# Substitutions in a minibinder against a UBN2_3 domain-containing protein

The target was a UBN2_3 domain-containing protein from asterids, possibly a single domain of it. Its binding site combined a helical surface, bearing both hydrophobic and charged side chains, with neighbouring loops.

Target sequence: MASRAPCTFNIGNQTSTIETLTGTNFKRWKEDIGIQLGLMDLDIVLRKDEFPKPTEQSSIDEKAKYEKWKRVNCLCLMIIKRSISHNLIGALPEIEKAKKFFDDIAEKYQVI

Starting minibinder, 76 residues: SVDDLPTRWPGVSPDYIRRVRALARLSVRILRRLAPEDFAAAGITDEGALQREIRRIERAVTRRGLAFMRAYAAAQ

Predicted structure:
Amino acid sequence: MASRAPCTFNIGNQTSTIETLTGTNFKRWKEDIGIQLGLMDLDIVLRKDEFPKPTEQSSIDEKAKYEKWKRVNCLCLMIIKRSISHNLIGALPEIEKAKKFFDDIAEKYQVI
Amino acid sequence: SVDDLPTRWPGVSPDYIRRVRALARLSVRILRRLAPEDFAAAGITDEGALQREIRRIERAVTRRGLAFMRAYAAAQ
Repeated sequence: MASRAPCTFNIGNQTSTIETLTGTNFKRWKEDIGIQLGLMDLDIVLRKDEFPKPTEQSSIDEKAKYEKWKRVNCLCLMIIKRSISHNLIGALPEIEKAKKFFDDIAEKYQVI
Repeated sequence: SVDDLPTRWPGVSPDYIRRVRALARLSVRILRRLAPEDFAAAGITDEGALQREIRRIERAVTRRGLAFMRAYAAAQ
């Protein structure tokens, strides 16, 4: 196993530390972020595909569901990014969909 | 989706309970420190809407945390 690297999650005036490490720490991080997002009710965008983009033919209900999906996706992405150290986040591409961002991290850290 | 606890319960243990509690506290701490800029990308620019969203998420953390604690107690 590769050696551990500290991971700091900064917000405002306080710091929480989440250790980031190859293998074992990635599994622990994934479990922890999954619990956190589930507690916040923000995890659905990681499990389901994007709600279809509305057209002018879309109902008011369909437009509202898409707007909610967008909001949850942005919040989910924000929480995931804040759980990643500054050093690691700088090496990751900008991605708008939380599911793709999360899946790309998983692919990157599962590869030997 | 609303009734879902974290997608997996890998086994209920005292350590797992401590993790869930710690993550619930961290989540509330994070939410209370979010600035309007953090929500701008989500399309939340109205101060009232921002506060309502934060409160809704805080209540979700509380409800889901309590549901998890009840499930833990039942598994004892």

All structures and changes in binding described here came from computation, not experiment. Each design was built from and compared with the best so far, called the parent sequence.

## Y to W at position 16, S to P at position 27

With these substitutions in its first helix, the binder was predicted to bind far worse. Binder Y16 had packed on target I35, whereas W16 found no steady partner. P27 still touched target M40 but lost the serine's hydrogen bond to target Q36. Proline may also have distorted the helix.

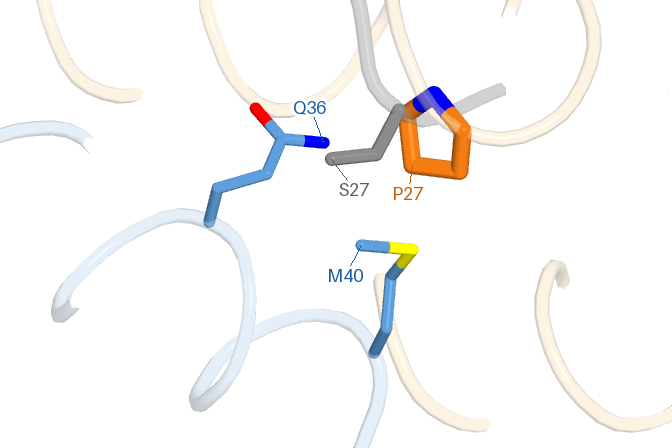
S to P at position 27 near target Q36 and M40, with the old side chain gray, the new one orange and target residues blue. Throughout, dashed lines are the polar contacts of just the one model drawn; the text counts only contacts that most of the models share.

## A to V at position 42, I to F at position 44

This design was also predicted to bind far worse. Binder V42 kept the contact with target L75, but F44, in the loop, only grazed target R71, where isoleucine had packed. The pose shifted, possibly to accommodate the added bulk.

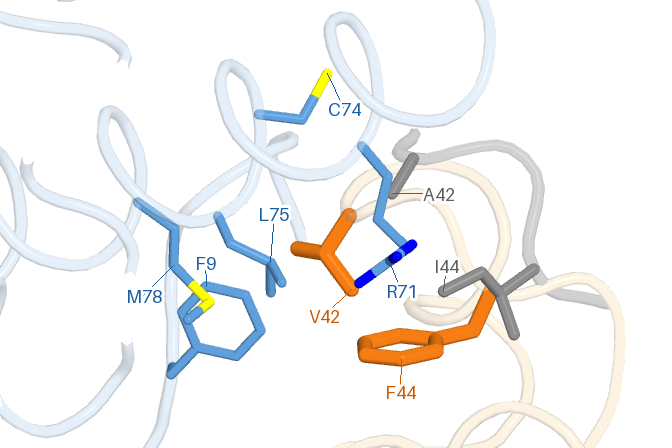
A to V at position 42 and I to F at position 44, near target R71 and L75.

## A to G at position 42, R to L at position 64

Predicted binding was essentially unchanged. Binder G42 lost contact with target L75, and L64 gave up the arginine's salt bridge to target D41 and hydrogen bond to the target G38 backbone. Binder L50 and I54 moved onto target L75, perhaps compensating.

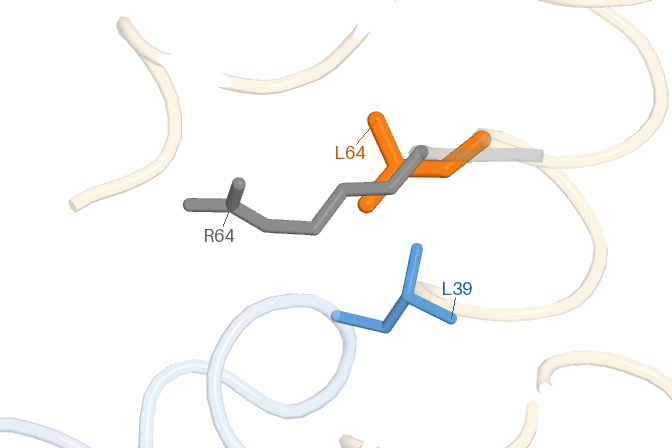
R to L at position 64 near target L39, with the old binder overlaid on the new pose.

## V to I at position 61

The longer side chain made little difference to predicted binding. Like valine, binder I61 in the second helix packed on target L39 and M40, and its backbone hydrogen bond to target L39 persisted.

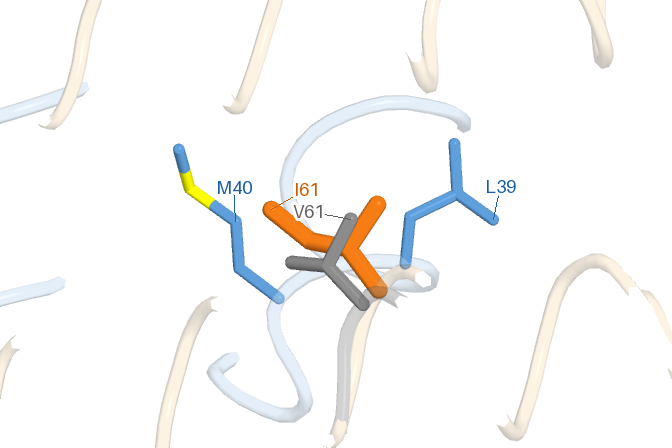
V to I at position 61 near target L39 and M40.

## A to D at position 60

This design was predicted to bind about as well as its parent. Binder A60 had only brushed target L39, M40 and D41, and D60 made no stable contact, suggesting a peripheral position.

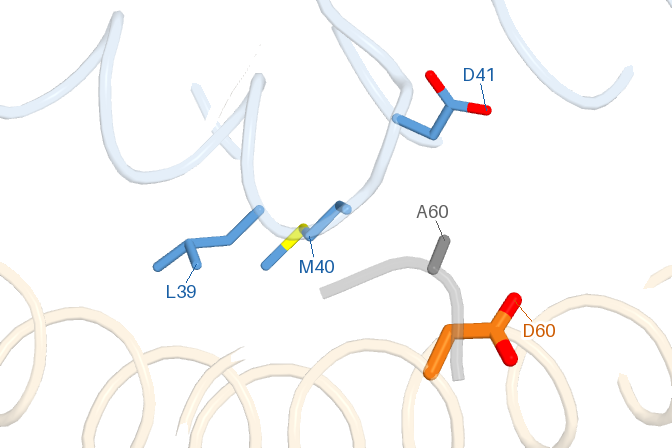
A to D at position 60 near target L39, M40 and D41.

## Y to F at position 16, I to N at position 44

Together, these left predicted binding much the same. Binder F16 retained packing on target I35, while N44 scarcely reached target R71. The shifted pose added a salt bridge between binder E53 and target K68, which may have offset that loss.

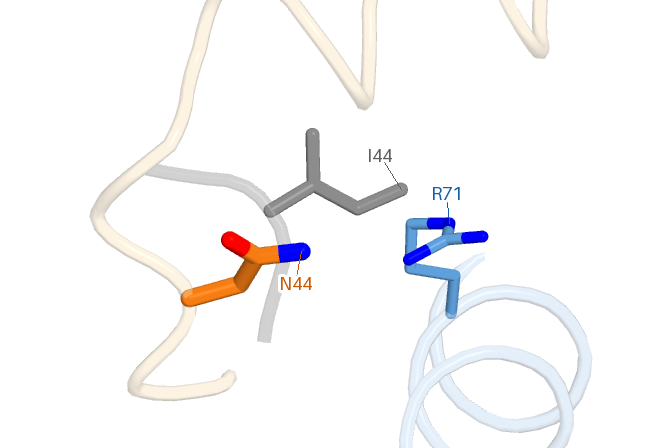
I to N at position 44 near target R71, with the old binder overlaid on the new pose.

## I to S at position 30

No clear change in binding was predicted. The small, polar serine lost the isoleucine's packing on target F9 and I11. However, binder F68 settled onto target I35, G38 and L39, possibly replacing that hydrophobic contact.

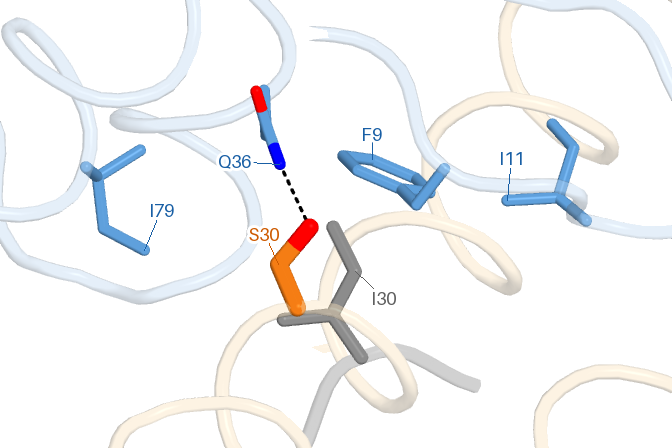
I to S at position 30 near target F9, I11, Q36 and I79.

## E to Q at position 37, R to K at position 64

This design was predicted to bind better and became the parent sequence. Neither glutamate nor glutamine at binder position 37 contacted the target steadily. Binder K64 preserved the salt bridge to target D41, the hydrogen bond to the target G38 backbone and packing on target L39. Binder E53 gained packing on target V72, but the contacts did not clearly explain the improvement or single out either substitution.

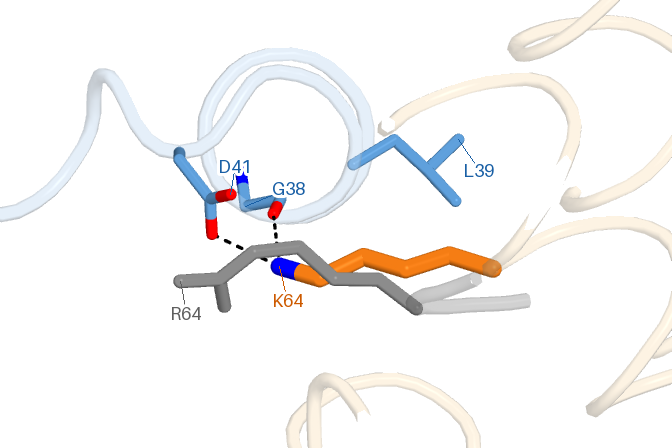
R to K at position 64 near target G38, L39 and D41.

## A to I at position 60, K to Y at position 64

The resulting binder was predicted to bind far worse. Binder I60 only skimmed target L39, and uncharged Y64 kept none of the lysine's interactions. Binder F39 also left target C74 and L75. Since a design with leucine at position 64 had been tolerated, losing the charge was probably not the whole cause.

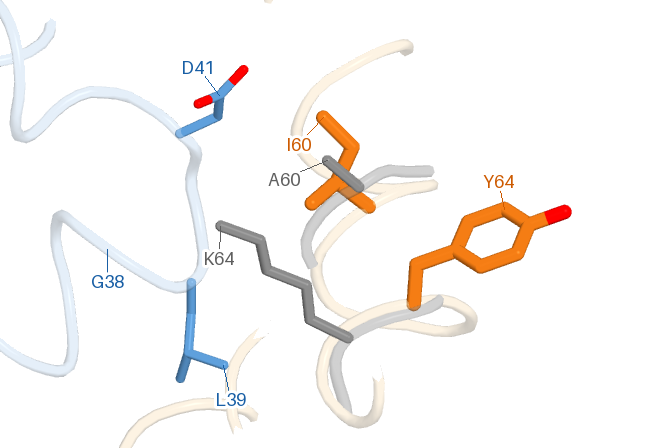
A to I at position 60 and K to Y at position 64, near target G38, L39 and D41.

## D to K at position 3

Reversing this charge left predicted binding about level. The position lay in the binder's N-terminal loop, where aspartate had no steady partner and lysine only grazed target R47.

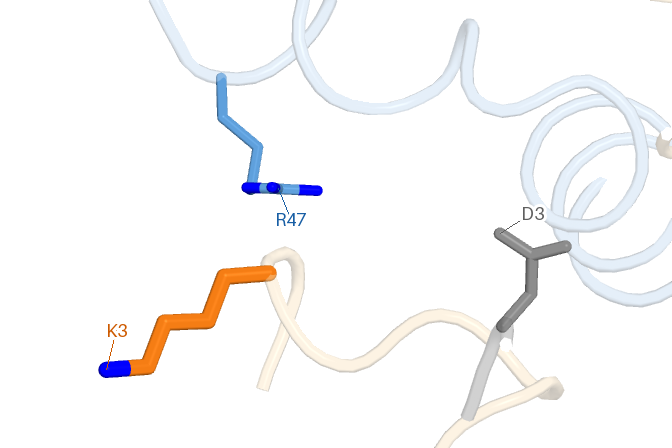
D to K at position 3 near target R47, with the old binder overlaid on the new pose.

## L to E at position 26, K to R at position 64

This design was predicted to bind much like its parent. Binder position 26 exchanged packing on target I18 for hydrogen bonds to target T17 and a salt bridge to target R82, while R64 kept the bridge to target D41. The cost of shedding water from the glutamate may have cancelled its new bonds.

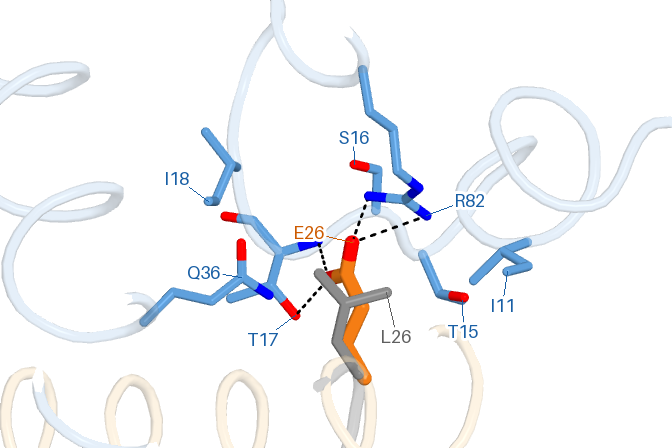
L to E at position 26 near target T17, I18 and R82.

## V to F at position 20, I to W at position 44

With both aromatic residues, the binder was predicted to bind worse. Binder F20 packed on target I35 and L39, which valine had hardly reached. W44 retained target R71 and C74 but lost target K70. The pose moved and binder I30 left target I79, suggesting that the bulk disturbed the wider fit.

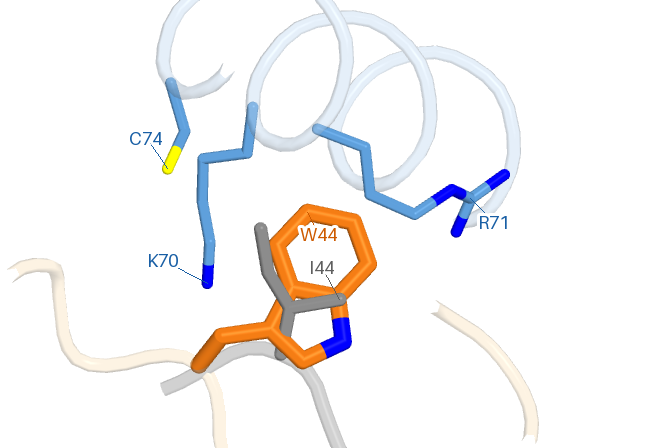
I to W at position 44 near target K70, R71 and C74.

## S to T at position 27, D to N at position 38

Predicted binding barely moved. Binder T27 kept the hydrogen bond to target Q36 but packed on target I79 instead of M40, and N38 stayed on target M78. Binder R19 lost its salt bridges to target E31 and D32, while binder Y16 gained a possibly compensating hydrogen bond to target D32.

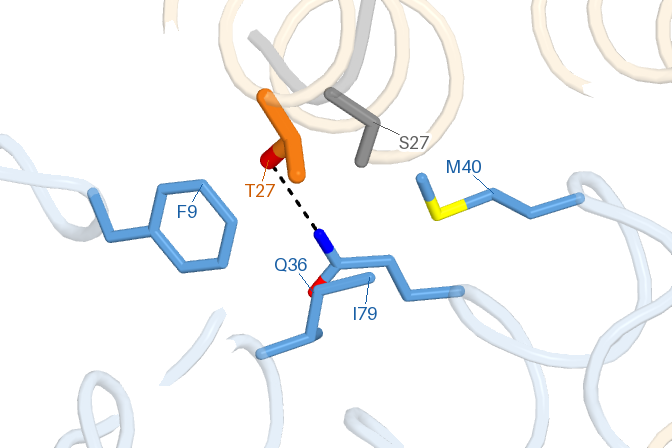
S to T at position 27 near target Q36, M40 and I79, with the old binder overlaid on the new pose.

## L to Q at position 31

This design was predicted to bind better and replaced the parent sequence. Binder Q31, in the first helix, packed on target M40 as leucine had. In the shifted pose, binder I30 moved from target I79 and R82 to M40, binder L26 from target I18 to Q14, and binder Y16 reached target E31. The gain may have come from this reseating, since glutamine added no hydrogen bond to the target.

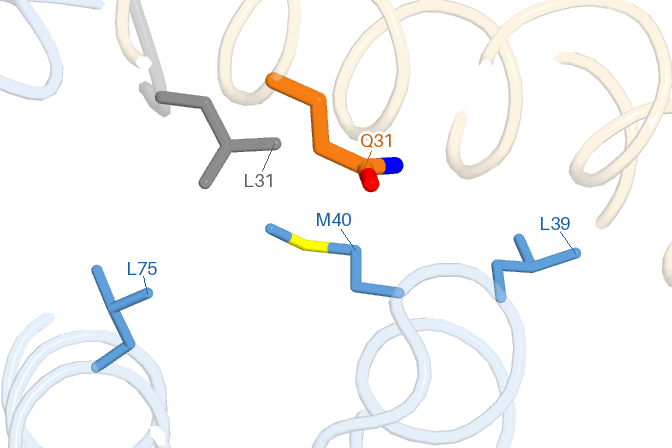
L to Q at position 31 near target L39, M40 and L75.

## Y to F at position 16

Made alone, this substitution gave a design predicted to bind far worse. Binder Y16 had packed on target E31 and I35, but with F16 no reliable pose emerged. The contacts did not explain why the hydroxyl mattered. Its removal had been tolerated earlier alongside N44, so the effect apparently depended on the surrounding sequence.

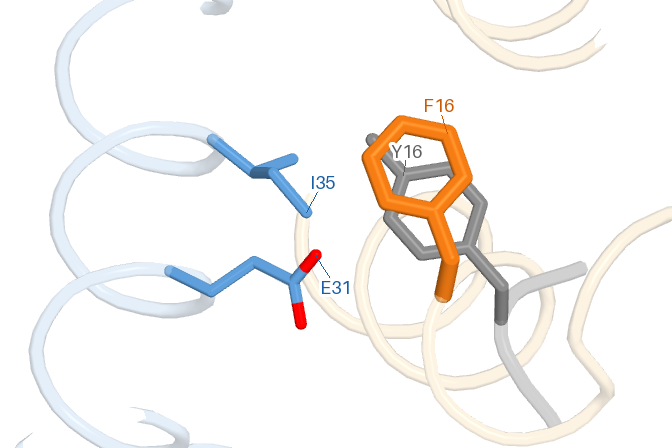
Y to F at position 16 near target E31 and I35, with the variant overlaid on the earlier pose.

## Y to R at position 72

Binding was predicted to stay about the same. Binder Y72, in the second helix, had no steady contact, whereas R72 formed a salt bridge to target E31. Exposure to water may have limited its value.

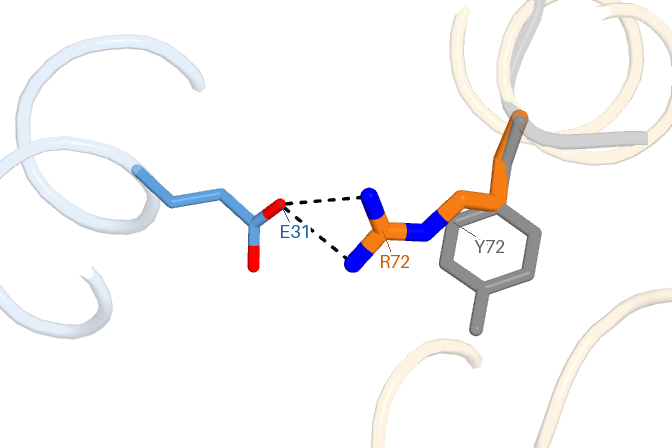
Y to R at position 72 near target E31.

## V to F at position 20, R to E at position 33

The pair was predicted to bind far worse. Binder F20 extended packing from target I35 to L39. Binder E33 stayed on target I11 and gained a salt bridge to target R82, but lost the arginine's hydrogen bonds to target N10. Binder L26 and I30 also lost contacts with that loop. Either substitution could have been responsible.

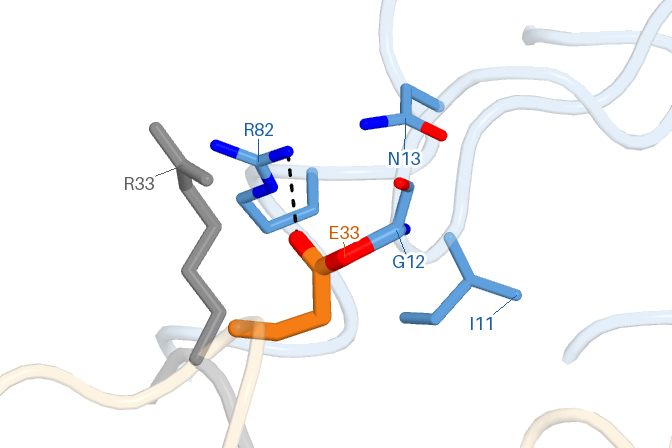
R to E at position 33 near target I11, G12 and R82, with the old binder overlaid on the new pose.

## The final design and the target's preferences

The best design carried L to Q at position 31, E to Q at position 37 and R to K at position 64. It was predicted to bind far better than the start, with a confidently modelled interface.

Final sequence: SVDDLPTRWPGVSPDYIRRVRALARLSVRIQRRLAPQDFAAAGITDEGALQREIRRIERAVTRKGLAFMRAYAAAQ

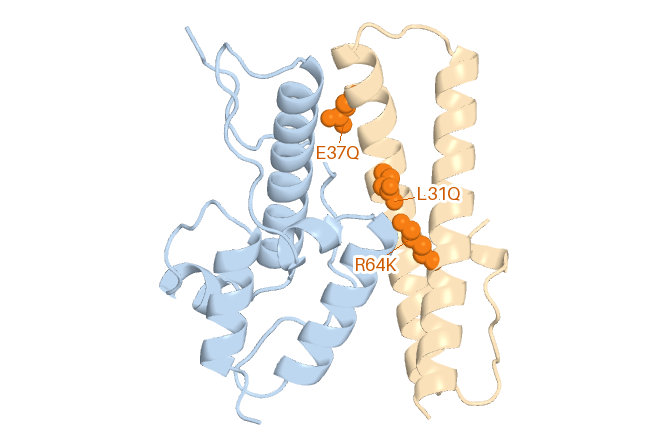
The final complex, with the target pale blue, the binder pale orange and side chains differing from the start as orange spheres.

The predictions favored hydrophobic cover for target I35 and L39, supplied by binder Y16, V20, L23 and F68. Target M40 was met by binder S27, I30 and Q31, with glutamine preferred to leucine at position 31. In the target's N-terminal loop, binder L34 packed on F9 and I11, while binder R33 and Q37 hydrogen-bonded to N10. Complementary charges paired binder R19 with target E31 and D32, binder K64 with target D41, and binder D15 and D38 with target R28 and R71, respectively. Additional salt bridges did not reliably help.

The predictions favored keeping binder Y16 in the final sequence. They also argued for caution with large aromatics at binder positions 20, 44 and 64, proline at 27 and glutamate at 33, although each was tried only alongside another substitution.